# Mutants of an 80-residue minibinder on a Mytilus TIR domain, from F42M/F60N to F21R/S35N

The target is a TIR domain-containing protein from the mussel Mytilus. TIR domains are best known as signaling modules that work by associating with one another.

Target sequence: MKLRHYQPLSDDFNYDAFISYSHKDIPWVKTLHDKLDSKGFSLCLYHKDFQGGMPIAECIVEAINSSRKVVFVITEDFLESSWGTYEIEMTRMHAFREGRESMVVVILRDDIEKDKLPKALKEIWSKVVCIVWPSDPDAPYNSEEKFYEKLCITLADGRKRINDDNNSNEIV

The binder is a minibinder with two long helices joined by a loop.

Starting binder sequence: QLTKKERDEMRREIERSLEFFTRELEKLLEENGISHHSHHFFGLFDGHGKDFFFIQLPLFFLIHARRDLDIQDAEEEARQ

Backbone model:
Amino acid sequence: MKLRHYQPLSDDFNYDAFISYSHKDIPWVKTLHDKLDSKGFSLCLYHKDFQGGMPIAECIVEAINSSRKVVFVITEDFLESSWGTYEIEMTRMHAFREGRESMVVVILRDDIEKDKLPKALKEIWSKVVCIVWPSDPDAPYNSEEKFYEKLCITLADGRKRINDDNNSNEIV
Amino acid sequence: QLTKKERDEMRREIERSLEFFTRELEKLLEENGISHHSHHFFGLFDGHGKDFFFIQLPLFFLIHARRDLDIQDAEEEARQ
Repeated sequence: MKLRHYQPLSDDFNYDAFISYSHKDIPWVKTLHDKLDSKGFSLCLYHKDFQGGMPIAECIVEAINSSRKVVFVITEDFLESSWGTYEIEMTRMHAFREGRESMVVVILRDDIEKDKLPKALKEIWSKVVCIVWPSDPDAPYNSEEKFYEKLCITLADGRKRINDDNNSNEIV
Repeated sequence: QLTKKERDEMRREIERSLEFFTRELEKLLEENGISHHSHHFFGLFDGHGKDFFFIQLPLFFLIHARRDLDIQDAEEEARQ
């Protein structure tokens, strides 16, 4: 028997990614969205996409359910952690995270050292996609251009391929 | 790979964990004044994001695990 809030089956998602970010980062996230939208990626953002008459917790659950990937924007504020009792529940998640870690994307801002990341993220670190936002936009090995190239490749991963027999536009 | 019985058992575990993390999310939002449906929607994440991370990450895994089980059920029904 299926739940009332059951979503359509298969890999047909409304969004390529749900973006988790702090209110303090809205200007940066808006620029990120506009850039990726111009390249044909659909992003779910709470300040743009949450329905105003709906409880916020339901909006978050629906955003996750409608998105193929989740992107965590990690800033300095993220490192001040008391992650108490949730650690026990995260350990119990092992069976449900298996094979799904590659759909978790982490964007590191503020020159955060990887050793300071939450333990739950460190446990899956080898399988999570981590993309570093450059402090220098013209850095020779990690410019803003290279950041977006890597992010686009990452967000395109897992998209359903359009059938060539029907002559559809290709998406990179 | 999983039998129907095994998928049903796993679904029940997923639903229990989803209830737990959803209740924790509602509590966190309420503690931060976000459970009120005000026109100040954009201030909802003024708190620090780590508590939301510890809830959103397990929600992501649970919701997508449930989706995968539902897909397997639908594929099995189509073969029958």

The site on the target is mixed. Strand residues F72, V70 and V104 form a greasy patch with I64, M93, L121 and I124 from nearby helices. I56, A57 and I60 make a second nonpolar strip. Around these lie charged residues such as E89 and R100, and polar loop residues such as H23 and S82. Binder helix 2 covers the first patch, while helix 1 and the loop reach the strip and the edges.

Everything said here about structure or binding is computed; none of it has been measured at the bench.

Each mutant is compared with the parent, meaning the best design so far.

## F42M/F60N

For binding to the target, F42M/F60N is predicted to be severely harmful, so the parent stays as it was. In the parent, loop residue F42 rests on the target's H47, and its backbone H-bonds to H23. F60, on helix 2, is buried among I64, K69, V70, M103 and V104. The mutant gives no reliable complex, so neither new contact can be read. A likely reason is that N60 puts a polar amide where the target is mostly nonpolar, though the pair doesn't isolate it.

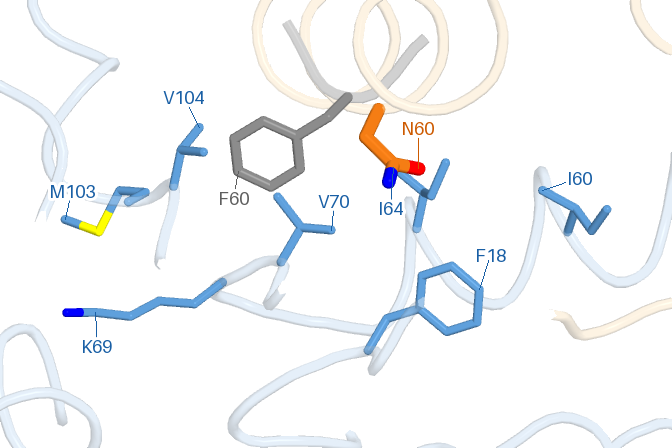
Close-up of F60N laid onto the earlier design's pose, with the old side chain gray, the new one orange and target residues F18, I60, I64, K69, V70, M103 and V104 blue. Each close-up shows one of several predicted models, with close polar atoms joined by dashes; the description keeps to bonds found in a majority of the models.

## F42P/Q56L

Variant F42P/Q56L is predicted to behave as an improved binder, and both changes carry forward. P42 has only a marginal contact with H23, and F42's backbone H-bond is gone. On helix 2, Q56 H-bonds to the target's S20 and lies against F72; L56 gives up the H-bond but keeps F72. Leucine plausibly suits that aromatic neighbor better than a polar amide does. The two changes were made together, so the share of each is unknown.

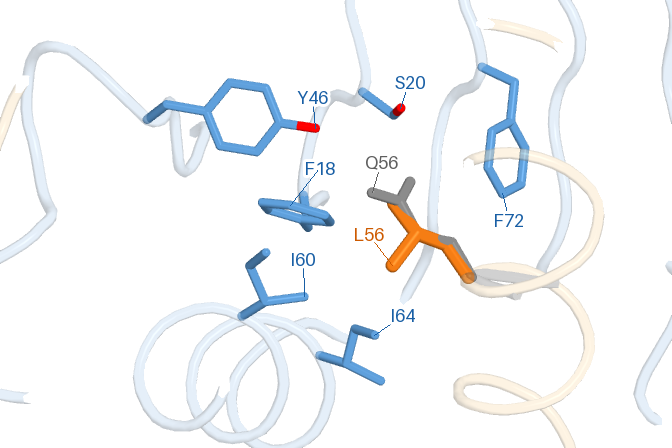
Close-up of Q56L with target residues F18, S20, Y46, I60, I64 and F72.

## T22I/F41Y

In our computational screen, T22I/F41Y is predicted to strengthen binding, and both changes join the parent. T22, on helix 1, has no lasting contact with the target, whereas I22 reaches V61. In the loop, Y41 keeps the same neighbors as F41: Y46, F50 and I56. The added nonpolar contact at position 22 may help, but the pair leaves the credit open. The binder's D46 also gains an H-bond to the backbone of H23.

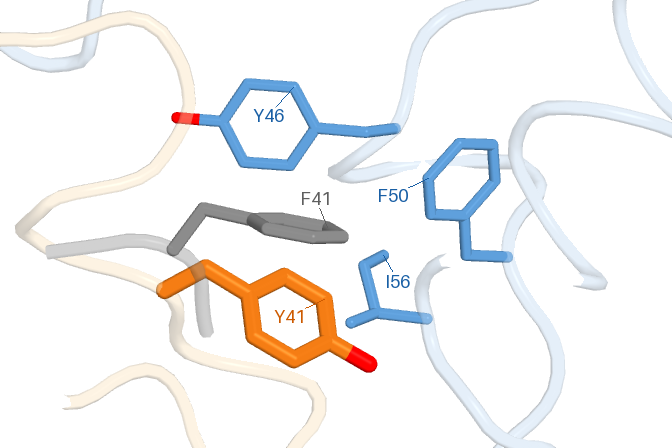
Close-up of F41Y with target residues Y46, F50 and I56.

## H37Y/K50G

If you make H37Y/K50G in this binder, predicted binding to the target stays about where it is, and the parent is kept. Loop residue H37 only grazes G53 and M54, while Y37 settles against M54 and P55. At the start of helix 2, K50 lies along F78; G50 has no side chain to do that, but its backbone H-bonds with F78's backbone. Contacts are both gained and lost, which may be why the result is level.

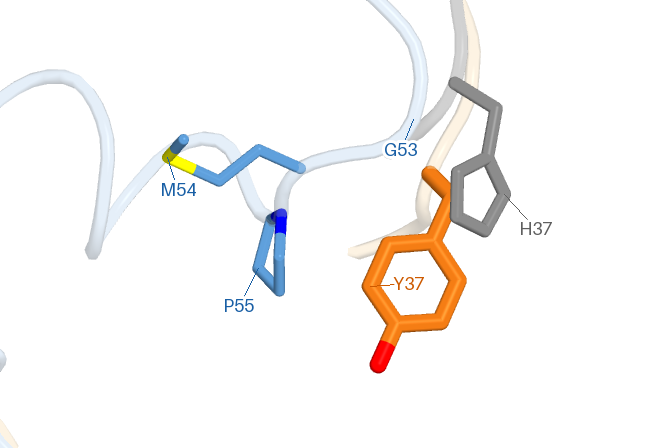
Close-up of H37Y with target residues G53, M54 and P55.

## E26I/L56Y

For binding to the target, E26I/L56Y is predicted to be severely harmful, and neither change is kept. E26, on helix 1, has a slight contact with A57, and L56 sits on F72. The mutant's complex isn't predicted reliably, so the new contacts are unknown. Tyrosine is bulkier than leucine and may be too large for position 56, but E26I could also contribute.

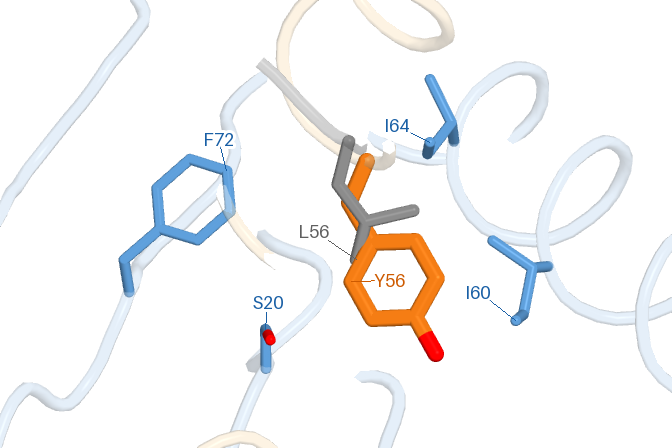
Close-up of L56Y laid onto the earlier design's pose, with target residues S20, I60, I64 and F72.

## M10F/L44I

Variant M10F/L44I is predicted to behave as a compromised binder, so the parent stands. On helix 1, F10 holds M10's contact with F96 and adds A95. In the loop, L44 touches Y46 and I56, but I44 keeps no steady contact with the target. That loss is a plausible cause, though the pair doesn't prove it. E24 gains an H-bond to Y86, which evidently doesn't make up the difference.

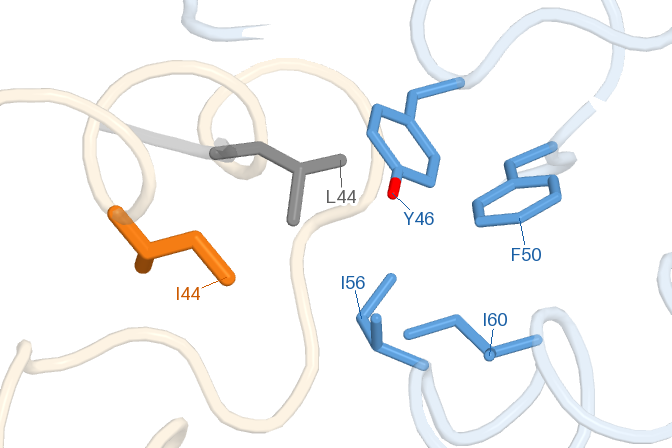
Close-up of L44I with target residues Y46, F50, I56 and I60.

## F20V/A65R

In our computational screen, F20V/A65R is predicted to weaken binding by a large margin, and the parent is unchanged. F20, on helix 1, lies against T85 and E89. A65, on helix 2, is a small residue facing F96. No dependable complex is predicted for the mutant. Arginine is far larger than alanine, so crowding at position 65 is a reasonable guess, but losing F20's bulk may matter too.

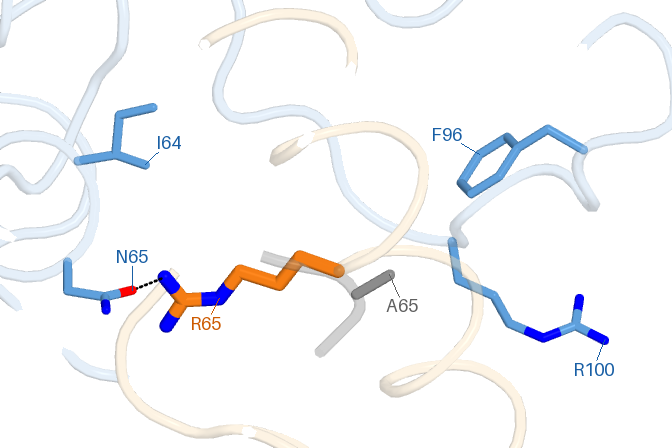
Close-up of A65R with target residues I64, N65, F96 and R100.

## I14L/L44Y

If you make I14L/L44Y in this binder, predicted binding to the target hardly moves, and the parent is kept. L14 sits on F96 just as I14 does. Y44 leaves Y46 and I56 and rests on H23 instead. One aromatic contact appears to replace the lost nonpolar ones. Elsewhere, E24 gains an H-bond to Y86 while D46 loses its H-bond to the backbone of H23.

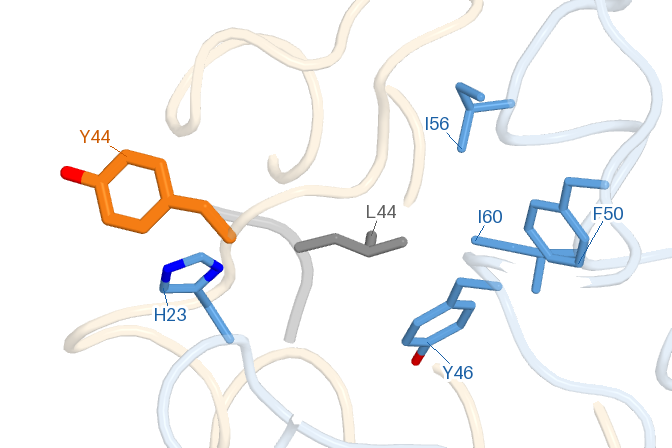
Close-up of L44Y with target residues H23, Y46, F50, I56 and I60.

## L29D/E75Q

For binding to the target, L29D/E75Q is predicted to be harmful, and the parent remains. L29, near the end of helix 1, covers I56 and A57; D29 keeps only I56. Position 75 has no steady contact with the target before or after. A negative charge is a poor match for these nonpolar neighbors, which probably explains at least part of the drop.

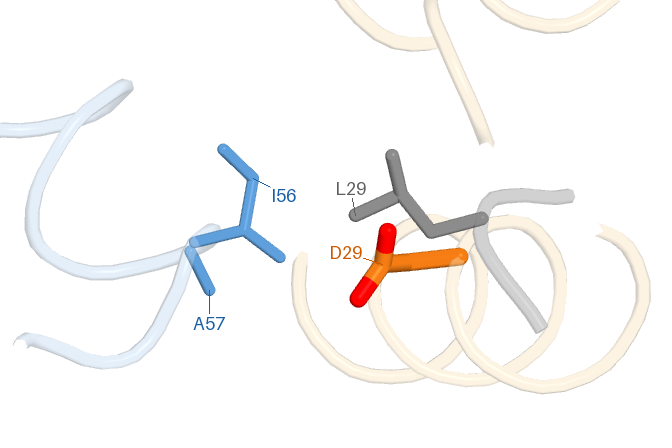
Close-up of L29D with target residues I56 and A57.

## L29M/L57Q

Variant L29M/L57Q is predicted to behave as a severely compromised binder, so neither change is carried on. M29 keeps I56 but loses A57. L57, in the middle of helix 2, sits firmly on F72, V104 and I124, while Q57 has only weak contact there. A polar side chain facing that greasy patch is the likelier problem, though the pair doesn't separate the two.

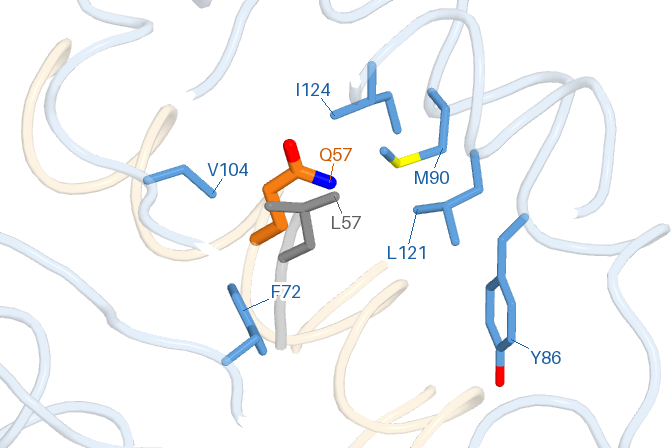
Close-up of L57Q with target residues F72, Y86, M90, V104, L121 and I124.

## F53D/L57T

In our computational screen, F53D/L57T is predicted to weaken binding by a large margin, and the parent holds. F53 contacts F72, F78, L121 and W125, next to L57's patch of F72, V104 and I124. The mutant yields no trustworthy complex. Both changes put polar groups against nonpolar target residues, and D53 adds a charge, so the damage is unsurprising, but it can't be divided between them.

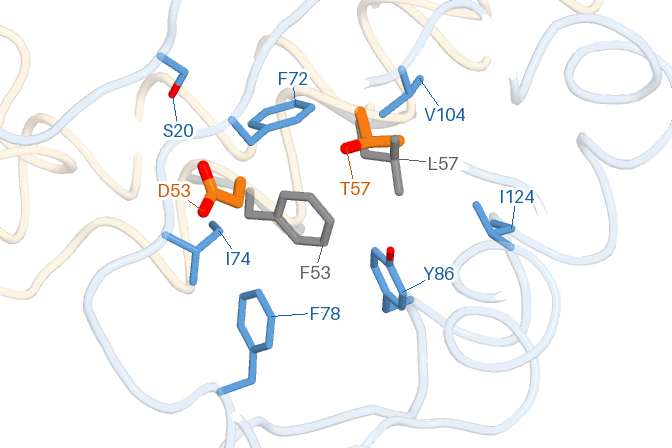
Close-up of F53D and L57T laid onto the earlier design's pose, with target residues S20, F72, I74, F78, Y86, V104 and I124.

## L29M/A65I

If you make L29M/A65I in this binder, predicted binding to the target goes down, and the parent is kept. M29 holds both I56 and A57 this time. I65 still meets F96 and adds R100. The local contacts therefore don't explain the drop. Elsewhere, the side chain of R67 loses its H-bond to the backbone of S10, while S17 and E24 gain H-bonds to E89 and Y86.

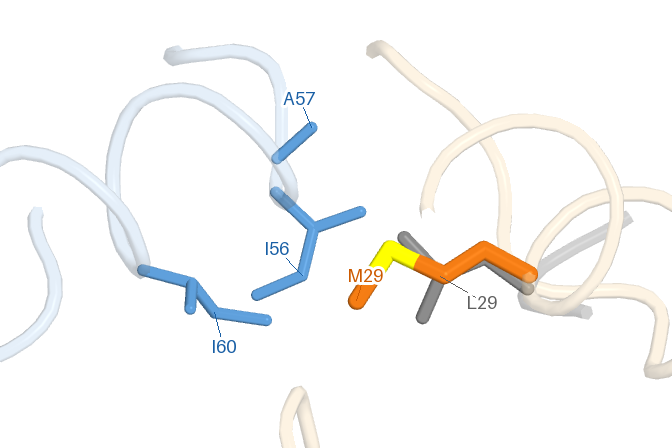
Close-up of L29M with target residues I56, A57 and I60.

## Y41F/P58S

For binding to the target, Y41F/P58S is predicted to be beneficial, and both changes carry forward. Position 41 returns to its starting phenylalanine, which keeps Y46 and F50 but loses I56. On helix 2, S58 keeps M93 and loses M90. The changed positions thus make fewer contacts, and they don't account for the gain. Nearby, G47's backbone picks up H-bonds to S82, while D46 ends up close to the like-charged D77.

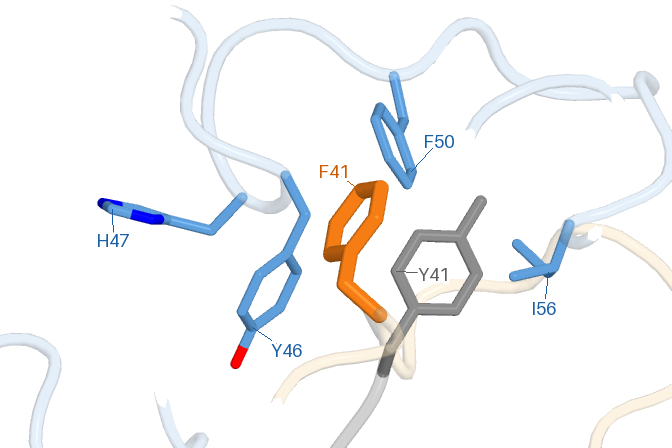
Close-up of Y41F with target residues Y46, H47, F50 and I56.

## R67W/D68Q

Variant R67W/D68Q is predicted to behave as a compromised binder, so the parent stays. Late in helix 2, the side chain of R67 H-bonds to the backbone of L9 and lies against F13. W67 covers Q7, F13 and N65 without that H-bond. D68 forms a salt bridge with R100, but the uncharged Q68 just brushes it. Losing the charge pair is a plausible cause, with R67W a possible contributor.

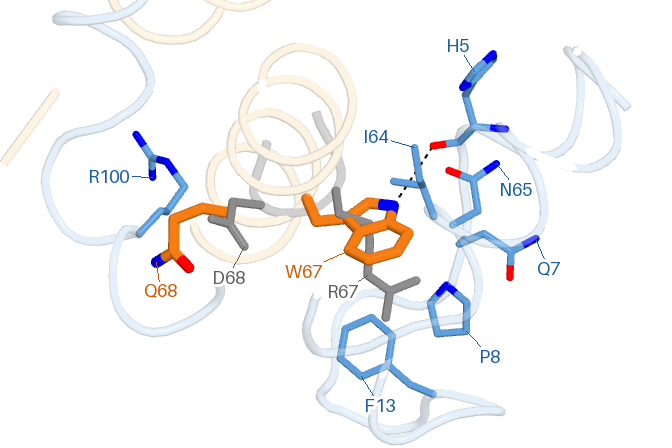
Close-up of R67W and D68Q with target residues H5, Q7, P8, F13, I64, N65 and R100.

## F21R/S35N

In our computational screen, F21R/S35N is predicted to leave binding about unchanged, and the parent is kept. F21, on helix 1, rests on E89 and M93; R21 forms a salt bridge with E89 but loses M93. In the loop, N35 has the same faint contact with I56 as S35. A charge pair seems to stand in for the lost nonpolar contact.

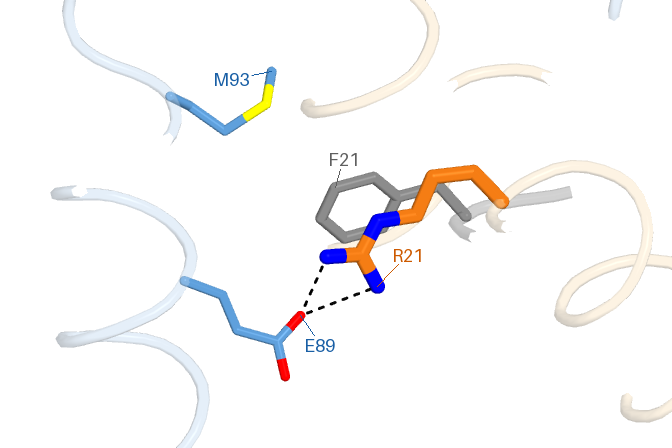
Close-up of F21R with target residues E89 and M93.

## The best design overall

The overall best is the Y41F/P58S mutant. Relative to the start it carries T22I, F42P, Q56L and P58S, with F41 back in place, and it is predicted to bind far better than the starting binder.

Final binder sequence: QLTKKERDEMRREIERSLEFFIRELEKLLEENGISHHSHHFPGLFDGHGKDFFFILLSLFFLIHARRDLDIQDAEEEARQ

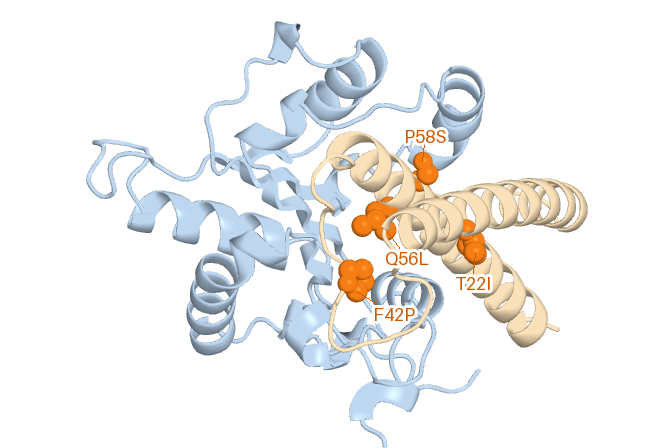
The whole final complex, with the target pale blue, the binder pale orange, and the side chains that differ from the start shown as orange spheres.

## What this target wants from a binder

The predictions favor a nonpolar face on helix 2. F53, L57 and F60 cover the patch around F72, V70, V104 and I124, and every mutant with a polar residue at one of them falls sharply, though always alongside a second change. Position 56 beside F72 seems to prefer leucine: it arrived in an improving pair, while tyrosine came in a failing one.

On helix 1, keep L29 over I56 and A57. Aspartate looks like a poor fit, and methionine appears only in losing pairs. An isoleucine at position 22, reaching V61, is a reasonable choice.

Keep A65 small near F96, since arginine and isoleucine both sit in losing pairs. Keep D68 opposite R100, and preferably R67 by L9 and F13. At position 21, phenylalanine and arginine look interchangeable next to E89.

The loop is harder to read. Proline at 42 belongs to an improving pair, tyrosine at 44 is tolerated, and isoleucine there is suspect. Position 41 gives no clear preference, because F-to-Y and Y-to-F each came with a predicted gain. Above all, avoid placing polar or charged side chains against the greasy patch, and test paired changes singly before trusting either one.